Scientist: The target is the MORN repeat-containing protein from Acetobacteraceae, perhaps one domain of it, and the binder is a nanobody. Both chains are numbered sequentially from their first residue, so these are not standard antibody numbers.

Target: MNGRQWIAALAALLLMAAGEPPEAERMVPGGRAGWVTDPKNGCWLWAGGIEPGASDVIADWNGACPEGPAEGPGRAIVTWQSRGETRRMDYQGDIVHGKNEGRGKLTITEGSRVVSEEEGVFRDDRLVEGRLALPRLGLEFEGRLRGGHPQGPGRLSVQGRVFQGDWVNGCLQQGNNWVAFTRPVESCAGQDT

Starting binder: QVQLVESGGGLVQPGGSLRLSCAASGFTVSDYNMAWFRQAPGKEREGVSWLYPFDGYTTYVDSVKDRFTISRHNANNTVYLQMNMLKPEDTAIYYCAAVIIVTNPRAVDSYDYWGQGTQVTVSS

Predicted starting complex, target first:
């Protein structure tokens, strides 16, 4: 009897322990972020940003979920249907309590098109350091982020134009002008009228 | 081949309403900073309303706040300007504008793409 057979048996027992997420914490398309359950194993993934009118929301997690939420390394996929196309969030990396955490890569697609790519260090489901690409726009950011906004040293490239320096809450000052990424430029000082 | 095509202008009495459309091709409107500008006779082109990418934040000049609403409809790749309680001073050619990254939202030279404009006339 080899150790691989014992490991397989323990993994099967862990799958039987998963329960349903609390109703108040379940994801609502067009509303709150929350739990989406993998129908094959009962594991929970935390998901948000799914638009109103979305249907057939399916989670797929290939790692452990000993208490319901996905835990540890693996691949997390959330798919849904919107306006006749399949939308997909595809994360490869570490997960803590159902959320992207640690080093990983997130790809968002619509049909066959890549909408965004993020690679680097995640915390609480958000990229905090690394690279963000929006291929359709020819846009790439590399640097640090806090709360989803560039914060600290960073480089934004947009179709060959480069904006590099010390970002403050999504804003970069260049002379008397601001460059904003992830927020309206009026929210940077001196641009309102 | 990026194009912006405005429509929906016309003649309307004071207090009336119009809805302008800006149909975009060659890019996705939700990815761009979108704006409406207008140019009244004898005046410079001025910003009216702005719609930002990502969270869809909107802003307006004070003279049109609570009367105009900018929105987008992603399914048909179109930006709208709903104009209510129209006044004679709203008479102008209205232009749709777009850019990926905006530095000065009120400056005409901050925008890379423009439509040809649509005339709005508010006549007593």
């Amino acid at each position: 009897m080899n150790g691989r057979q014992w490991i397989a048996a323990l993994a099967a027992l862990l799958l039987m322990a998963a329960g349903e997420p609390p109703e108040a914490e379940r994801m609502v398309p067009g509303g709150r972020a929350g739990w989406v359950t993998d129908p094959k194993n009962g594991c929970w993934l935390w998901a948000g940003g799914i638009e109103p009118g979305a249907s057939d929301v399916i989670a797929d997690w290939n790692g452990a979920c000993p208490e319901g939420p996905a835990e540890g390394p693996g691949r997390a996929i959330v798919t849904w249907q919107s306006r006749g196309e399949t939308r997909r969030m595809d994360y490869q990396g570490d997960i803590v309590h159902g959320k992207n955490e640690g080093r990983g890569k997130l790809t968002i697609t619509e049909g066959s098109r890549v909408v965004s790519e993020e690679e680097g260090v995640f915390r609480d489901d958000r990229l905090v350091e690394g690279r963000l690409a929006l291929p359709r726009l020819g846009l790439e950011f590399e640097g640090r982020l806090r709360g989803g906004h560039p914060q600290g040293p960073g480089r934004l490239s947009v179709q060959g134009r480069v904006f590099q320096g010390d970002w403050v809450n999504g804003c970069l000052q260049q002379g008397n002008n601001w460059v904003a990424f992830t927020r309206p430029v009026e929210s940077c000082a001196g641009q309102d009228t | 081949q990026v194009q912006l095509v405005e429509s929906g202008g016309g003649l309307v009495q004071p207090g009336g309403s119009l809805r302008l459309s800006c149909a975009a091709s060659g890019f996705t409107v939700s990815d761009y900073n979108m704006a409406w500008f207008r140019q009244a006779p004898g005046k410079e082109r001025e910003g009216v309303s702005w719609l930002y990418p990502f969270d869809g934040y909107t802003t307006y000049v004070d003279s049109v706040k609570d009367r105009f609403t900018i929105s987008r409809h992603n399914a048909n790749n179109t930006v709208y300007l709903q104009m209510n309680m129209l006044k004679p001073e709203d008479t102008a050619i209205y232009y749709c504008a777009a850019v990926i990254i905006v530095t000065n939202p009120r400056a005409v030279d901050s925008y890379d793409y423009w439509g040809q404009g649509t005339q709005v006339t508010v006549s007593s």

How does the starting design sit?

Colleague: Nobody has measured binding here; the structures and the effects we discuss all come from a prediction model. In the modelled complex, all three CDR loops reach the target. In CDR1, Asp31 forms a salt bridge with target Arg136 and, with Tyr32, rests on target Leu137. In CDR2, Tyr52 packs against target Pro184 and Glu186 and hydrogen-bonds to that glutamate, Tyr57 covers Pro184, and Thr59 hydrogen-bonds to Glu186. In CDR3, Ile100 and Ile101 lie over target Leu156, Val158 and Gln159, Val102 and Pro105 meet Val185, Arg106 reaches Thr193, and Asp112 pairs with Arg161.

Scientist: The first candidate is T103S + D112A, both in CDR3. Thr103 only grazes target Asn177, Trp178, Val179 and Val185, while Asp112 holds the salt bridge to Arg161. What happens?

Colleague: The pair is predicted to impair binding, so the parent sequence stays. The model no longer places the binder with confidence, so there are no new contacts to read. Alanine cannot keep the charge pairing with Arg161, which may contribute, but the two substitutions are not separated.

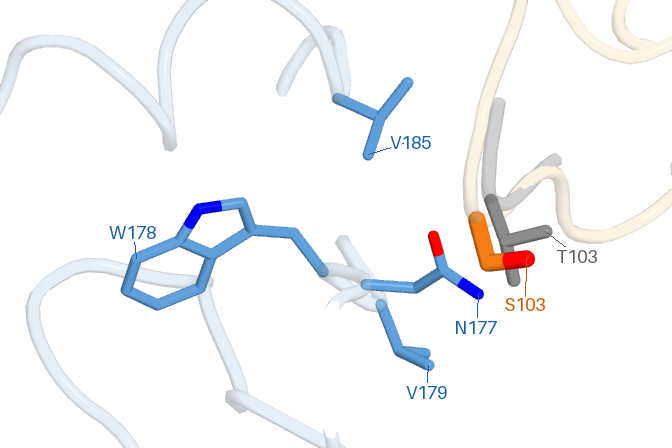
Close-up of T103S, with the old side chain in gray, the new one in orange and target residues Asn177, Trp178, Val179 and Val185 in blue. Throughout, dashed lines are the polar contacts of just the one model drawn; the description keeps to bonds found in a majority of the models.

Scientist: Next, T103F + R106T. Binder Arg106 packs on target Thr193 and hydrogen-bonds to its backbone; Thr103 has the same light contacts as before.

Colleague: Binding is predicted to be strongly impaired, and neither change is kept. The complex loses its defined placement. Phenylalanine is much bulkier than threonine, and threonine is shorter than arginine and uncharged; either could hurt, and the pair cannot say which.

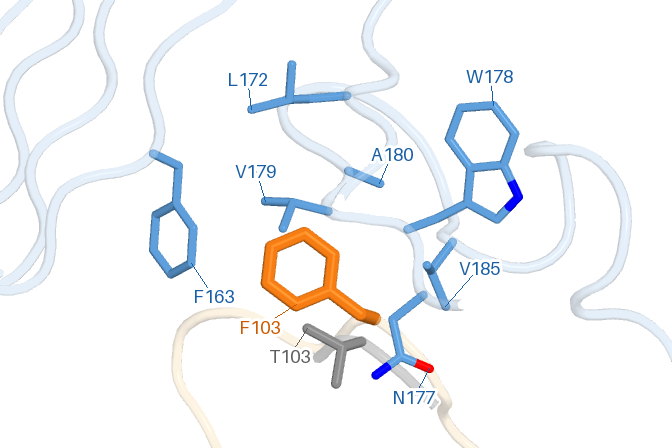
Close-up of T103F laid onto the earlier design's pose, with target residues Phe163, Leu172, Asn177, Trp178, Val179, Ala180 and Val185.

Scientist: What about T59Y + I101W? That touches CDR2, where Thr59 hydrogen-bonds to target Glu186, and CDR3, where Ile101 packs on target Leu156 and Val158.

Colleague: A large loss is predicted, so the parent sequence is unchanged. No reliable interface comes out of the model. Both new side chains are far larger than the old ones, so crowding is a plausible cause at either position.

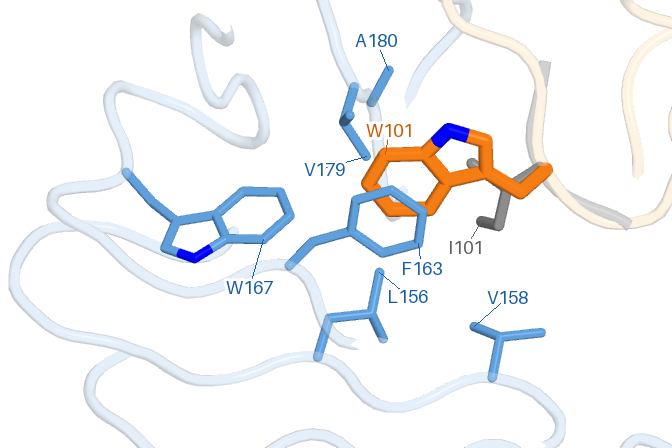
Close-up of I101W laid onto the earlier design's pose, with target residues Leu156, Val158, Phe163, Trp167, Val179 and Ala180.

Scientist: Then I101F by itself, at that same spot over Leu156 and Val158?

Colleague: This single substitution is also predicted to impair binding severely, and isoleucine stays. Again the binder has no dependable position. Since nothing else changed, the effect belongs to residue 101: a flat aromatic ring probably fits less well than the compact, branched isoleucine.

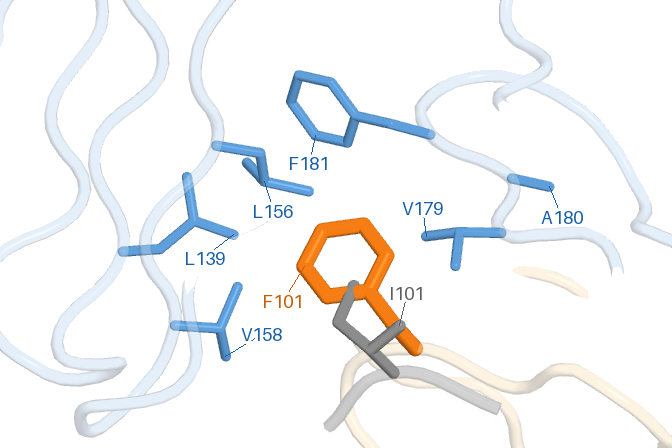
Close-up of I101F, with target residues Leu139, Leu156, Val158, Val179, Ala180 and Phe181.

Scientist: The next candidate is Y52I + I101W. Tyr52, in CDR2, packs on target Pro184 and Glu186 and hydrogen-bonds to Glu186; Ile101 is as before.

Colleague: It is predicted to impair binding by a wide margin, so both original residues remain. The modelled arrangement is lost. Isoleucine cannot make the side-chain hydrogen bond to Glu186, and tryptophan is again bulky at 101, but their shares cannot be told apart.

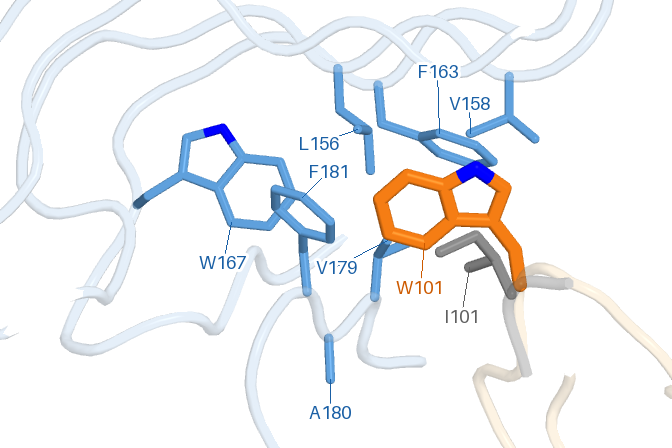
Close-up of I101W laid onto the earlier design's pose, with target residues Leu156, Val158, Phe163, Trp167, Val179, Ala180 and Phe181.

Scientist: V102I + R106S, both in CDR3? Val102 packs on target Val185, and Arg106 still holds Thr193.

Colleague: Binding is predicted to be impaired, though less drastically than in the last few cases. The parent sequence stands. The model gives no trustworthy contacts for the variant. Serine is too short to replace arginine's reach, which may matter more than one extra carbon at 102, but that is only an inference from a pair.

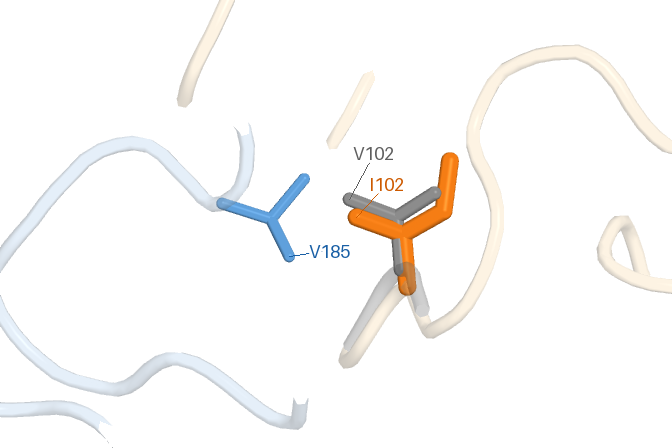
Close-up of V102I, with target residue Val185.

Scientist: Now Y52M + F54L in CDR2. Tyr52 has its contacts with Pro184 and Glu186, and Phe54 just brushes target Thr182.

Colleague: The predicted loss is large, and neither substitution goes forward. The interface cannot be resolved with any assurance. Both changes remove an aromatic ring, and methionine also gives up the hydroxyl that tyrosine offers near Glu186.

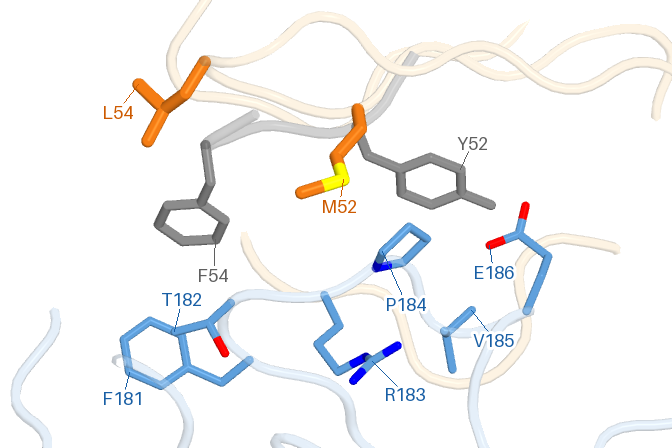
Close-up of Y52M and F54L, with target residues Phe181, Thr182, Arg183, Pro184, Val185 and Glu186.

Scientist: T103M + P105F in CDR3? Thr103 has its light contacts around Asn177 and Trp178, and Pro105 packs on target Val185.

Colleague: This too is predicted to impair binding heavily, so the parent sequence is retained. The variant finds no settled position. Both replacements are larger, and phenylalanine lacks proline's rigidity, so a disturbed loop is possible.

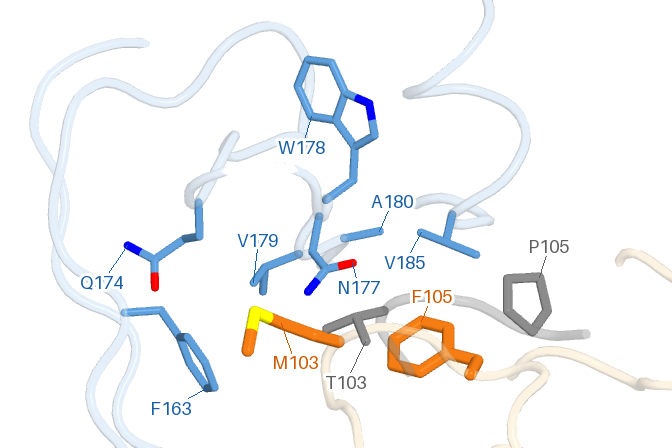
Close-up of T103M and P105F, with target residues Phe163, Gln174, Asn177, Trp178, Val179, Ala180 and Val185.

Scientist: Consider V99A + Y111W. These are CDR3 residues, yet neither has a steady contact with the target.

Colleague: The pair is predicted to improve binding, and both substitutions enter the parent sequence. Neither new residue touches the target, and Val102 even loses its packing on Val185. The contacts do not explain the gain; a change in how the loop is supported is possible, but nothing here shows it.

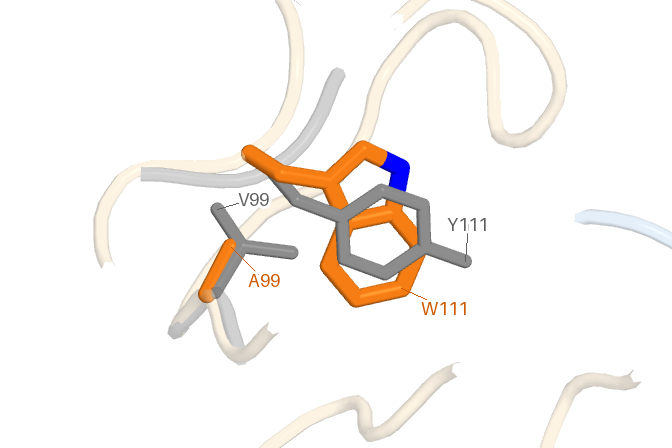
Close-up of V99A and Y111W, with no target residue close enough to be drawn.

Scientist: On that new parent, Y52R + D55F. Tyr52 now packs on target Pro184, Val185 and Glu186 and keeps its hydrogen bond to Glu186; Asp55 has no steady contact.

Colleague: Binding is predicted to be far weaker, and the parent sequence does not move. The model cannot place this variant firmly. Arginine might be expected to suit the negative Glu186, but in this pair its charge does not make up for whatever is lost.

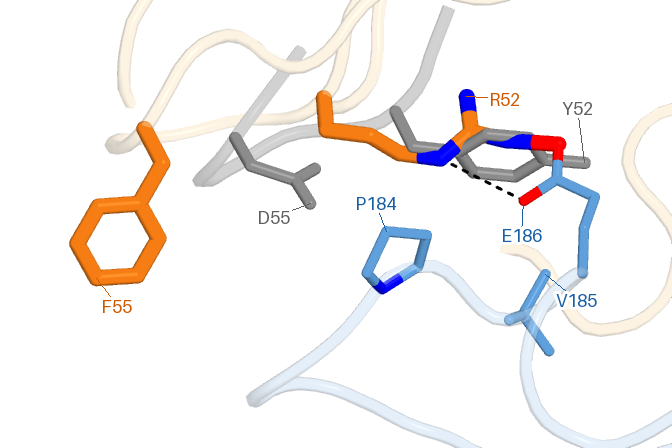
Close-up of Y52R and D55F, with target residues Pro184, Val185 and Glu186.

Scientist: A gentler change at 52, then: Y52F + I101G. Tyr52 has the contacts just described, and Ile101 now packs on target Val158 and Phe163.

Colleague: The pair is predicted to impair binding greatly, and is dropped. There is no firm interface to describe. Phenylalanine keeps the ring but loses the hydroxyl, while glycine removes the whole greasy side chain at 101. Both losses are plausible causes.

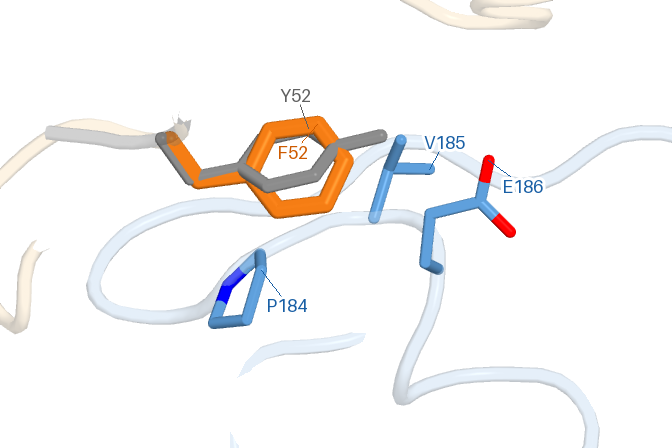
Close-up of Y52F laid onto the earlier design's pose, with target residues Pro184, Val185 and Glu186.

Scientist: F54Y alone? Phe54 currently packs on target Thr182.

Colleague: It is predicted to improve binding, and Tyr54 joins the parent sequence. The new side chain packs on target Phe181, Thr182 and Arg183. Tyrosine keeps the aromatic ring and adds a polar hydroxyl, which likely suits this mixed stretch.

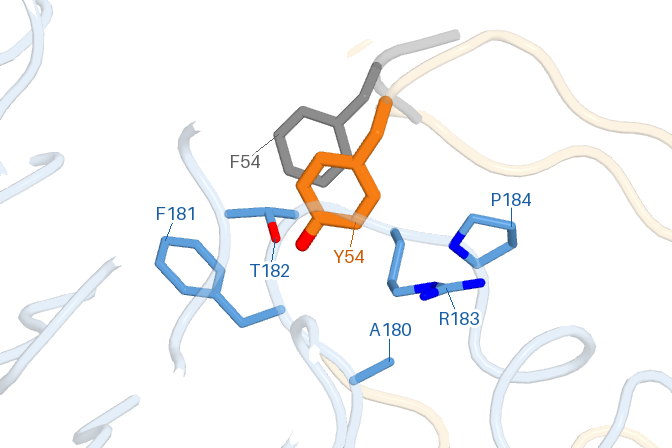
Close-up of F54Y, with target residues Ala180, Phe181, Thr182, Arg183 and Pro184.

Scientist: And I100V, where Ile100 in CDR3 packs on target Val158 and Gln159?

Colleague: Predicted binding is essentially unchanged, so Ile100 stays. Val100 still packs on Val158 but not on Gln159, and the Asp31 salt bridge with Arg136 disappears. Valine is only slightly smaller and just as greasy, which fits the small effect.

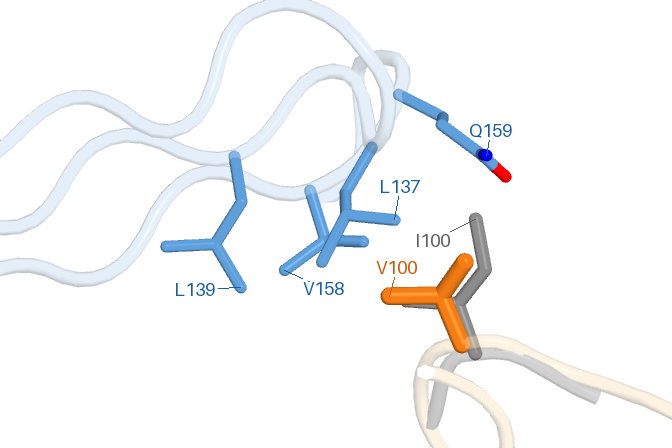
Close-up of I100V, with target residues Leu137, Leu139, Val158 and Gln159.

Scientist: V102Y + R106S? In this parent, Val102 only skims target Trp178 and Val185, and Arg106 has no steady contact.

Colleague: A severe loss of binding is predicted, and the parent sequence is kept. The variant's pose is too uncertain to interpret. Tyrosine's bulk at 102 is one candidate cause, though the accompanying serine prevents a firm assignment.

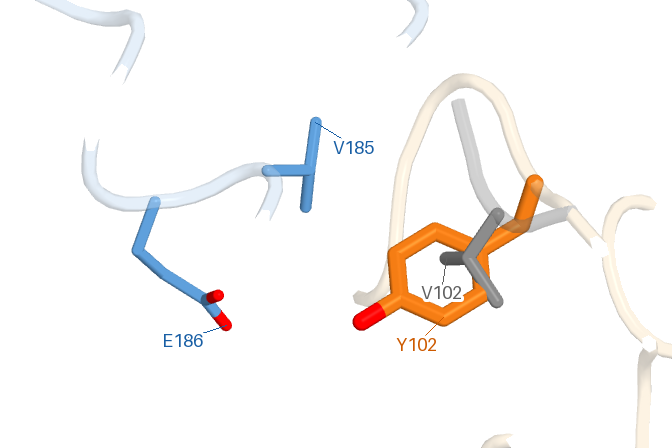
Close-up of V102Y, with target residues Val185 and Glu186.

Scientist: Y54Q + Y57G in CDR2? Tyr54 covers Phe181, Thr182 and Arg183 of the target, and Tyr57 packs on its Pro184 and Glu186.

Colleague: Binding is predicted to be badly impaired, so both tyrosines stay. Neither Gln54 nor Gly57 keeps a steady contact, and Tyr52 loses its packing on Val185. Removing two aromatic rings at once probably strips away much of the CDR2 surface contact.

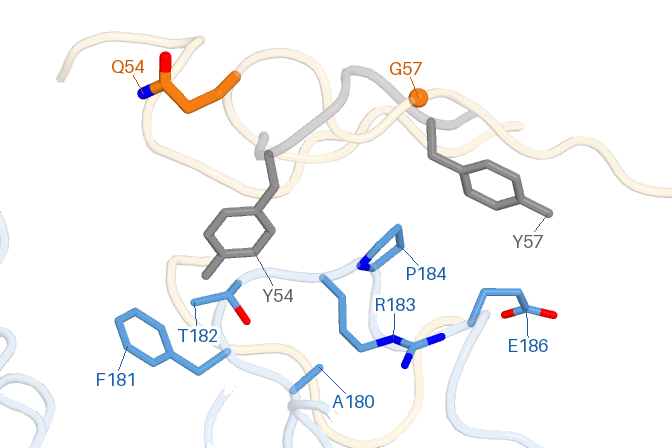
Close-up of Y54Q and Y57G, with target residues Ala180, Phe181, Thr182, Arg183, Pro184 and Glu186.

Scientist: Y52N on its own, then, with Tyr52 touching Pro184, Val185 and Glu186 and hydrogen-bonded to Glu186?

Colleague: That single change is predicted to impair binding strongly, and it is rejected. Asn52 packs only on Pro184; the contacts with Val185 and Glu186 are gone. Asparagine is polar but small and has no ring, so it probably cannot cover the same area.

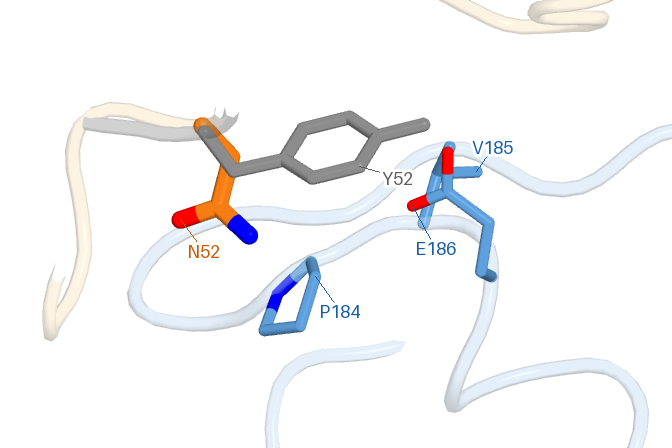
Close-up of Y52N, with target residues Pro184, Val185 and Glu186.

Scientist: D55G + I100V? Asp55 barely meets target Pro184, and Ile100 packs on Val158 and Gln159.

Colleague: Together they are predicted to improve binding, and both are carried forward. Gly55 has no steady contact, and Val100 packs on target Leu137 and Val158. Nearby, Tyr54 gains packing on Pro184 and a hydrogen bond to the backbone of Phe181. Since I100V alone changes little, D55G or the combination probably matters, perhaps because small glycine gives the loop more freedom.

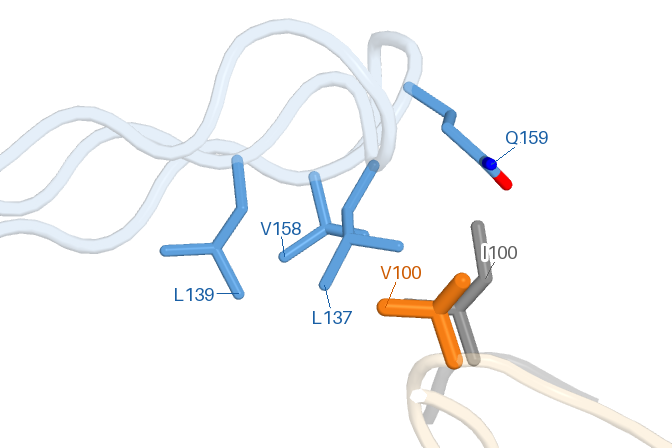
Close-up of I100V, with target residues Leu137, Leu139, Val158 and Gln159.

Scientist: So which sequence is best overall?

Colleague: The one carrying V99A, Y111W, F54Y, D55G and I100V, with a large predicted improvement over the start.

Final binder: QVQLVESGGGLVQPGGSLRLSCAASGFTVSDYNMAWFRQAPGKEREGVSWLYPYGGYTTYVDSVKDRFTISRHNANNTVYLQMNMLKPEDTAIYYCAAAVIVTNPRAVDSWDYWGQGTQVTVSS

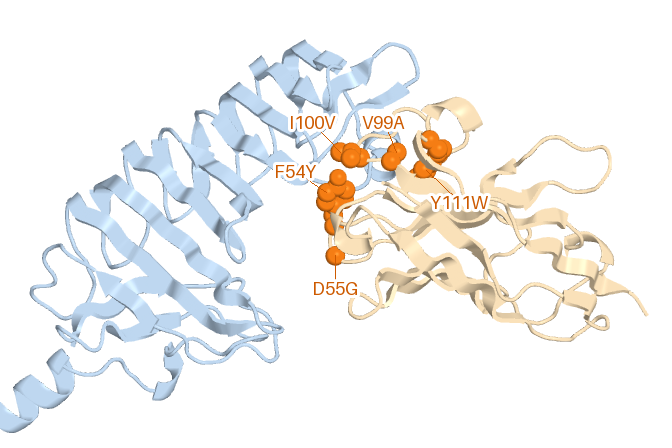
The whole final complex, with the target in pale blue, the binder in pale orange and the side chains that differ from the start as orange spheres.

Scientist: What does this target want from a binder?

Colleague: The predictions favor an aromatic, hydroxyl-bearing CDR2 over target residues 181 to 186. Tyr52 is central: asparagine alone is costly there, and isoleucine, methionine, arginine and phenylalanine all fail in pairs. At 54, tyrosine beats phenylalanine directly. Tyr57 looks useful, though it is tested only alongside Y54Q. Glycine at 55 is favored together with Val100.

In CDR3, keep a medium-sized, greasy side chain at 101, over Val158 and Phe163. Phenylalanine alone is harmful, and tryptophan and glycine do badly in pairs. Position 100 accepts isoleucine or valine. Keeping Thr103, Val102 and Pro105 is the cautious choice, since every pair that alters them loses, but their individual roles remain open. So do those of Thr59, Arg106 and Asp112; the last two have no listed contact in the final model. Asp31 and Tyr32 rest on Leu137 and are never varied.

Avoid bulky aromatics at 101 and loss of the ring at 52. And remember V99A + Y111W: a predicted gain can come from residues that never touch the target, without the contacts telling us why.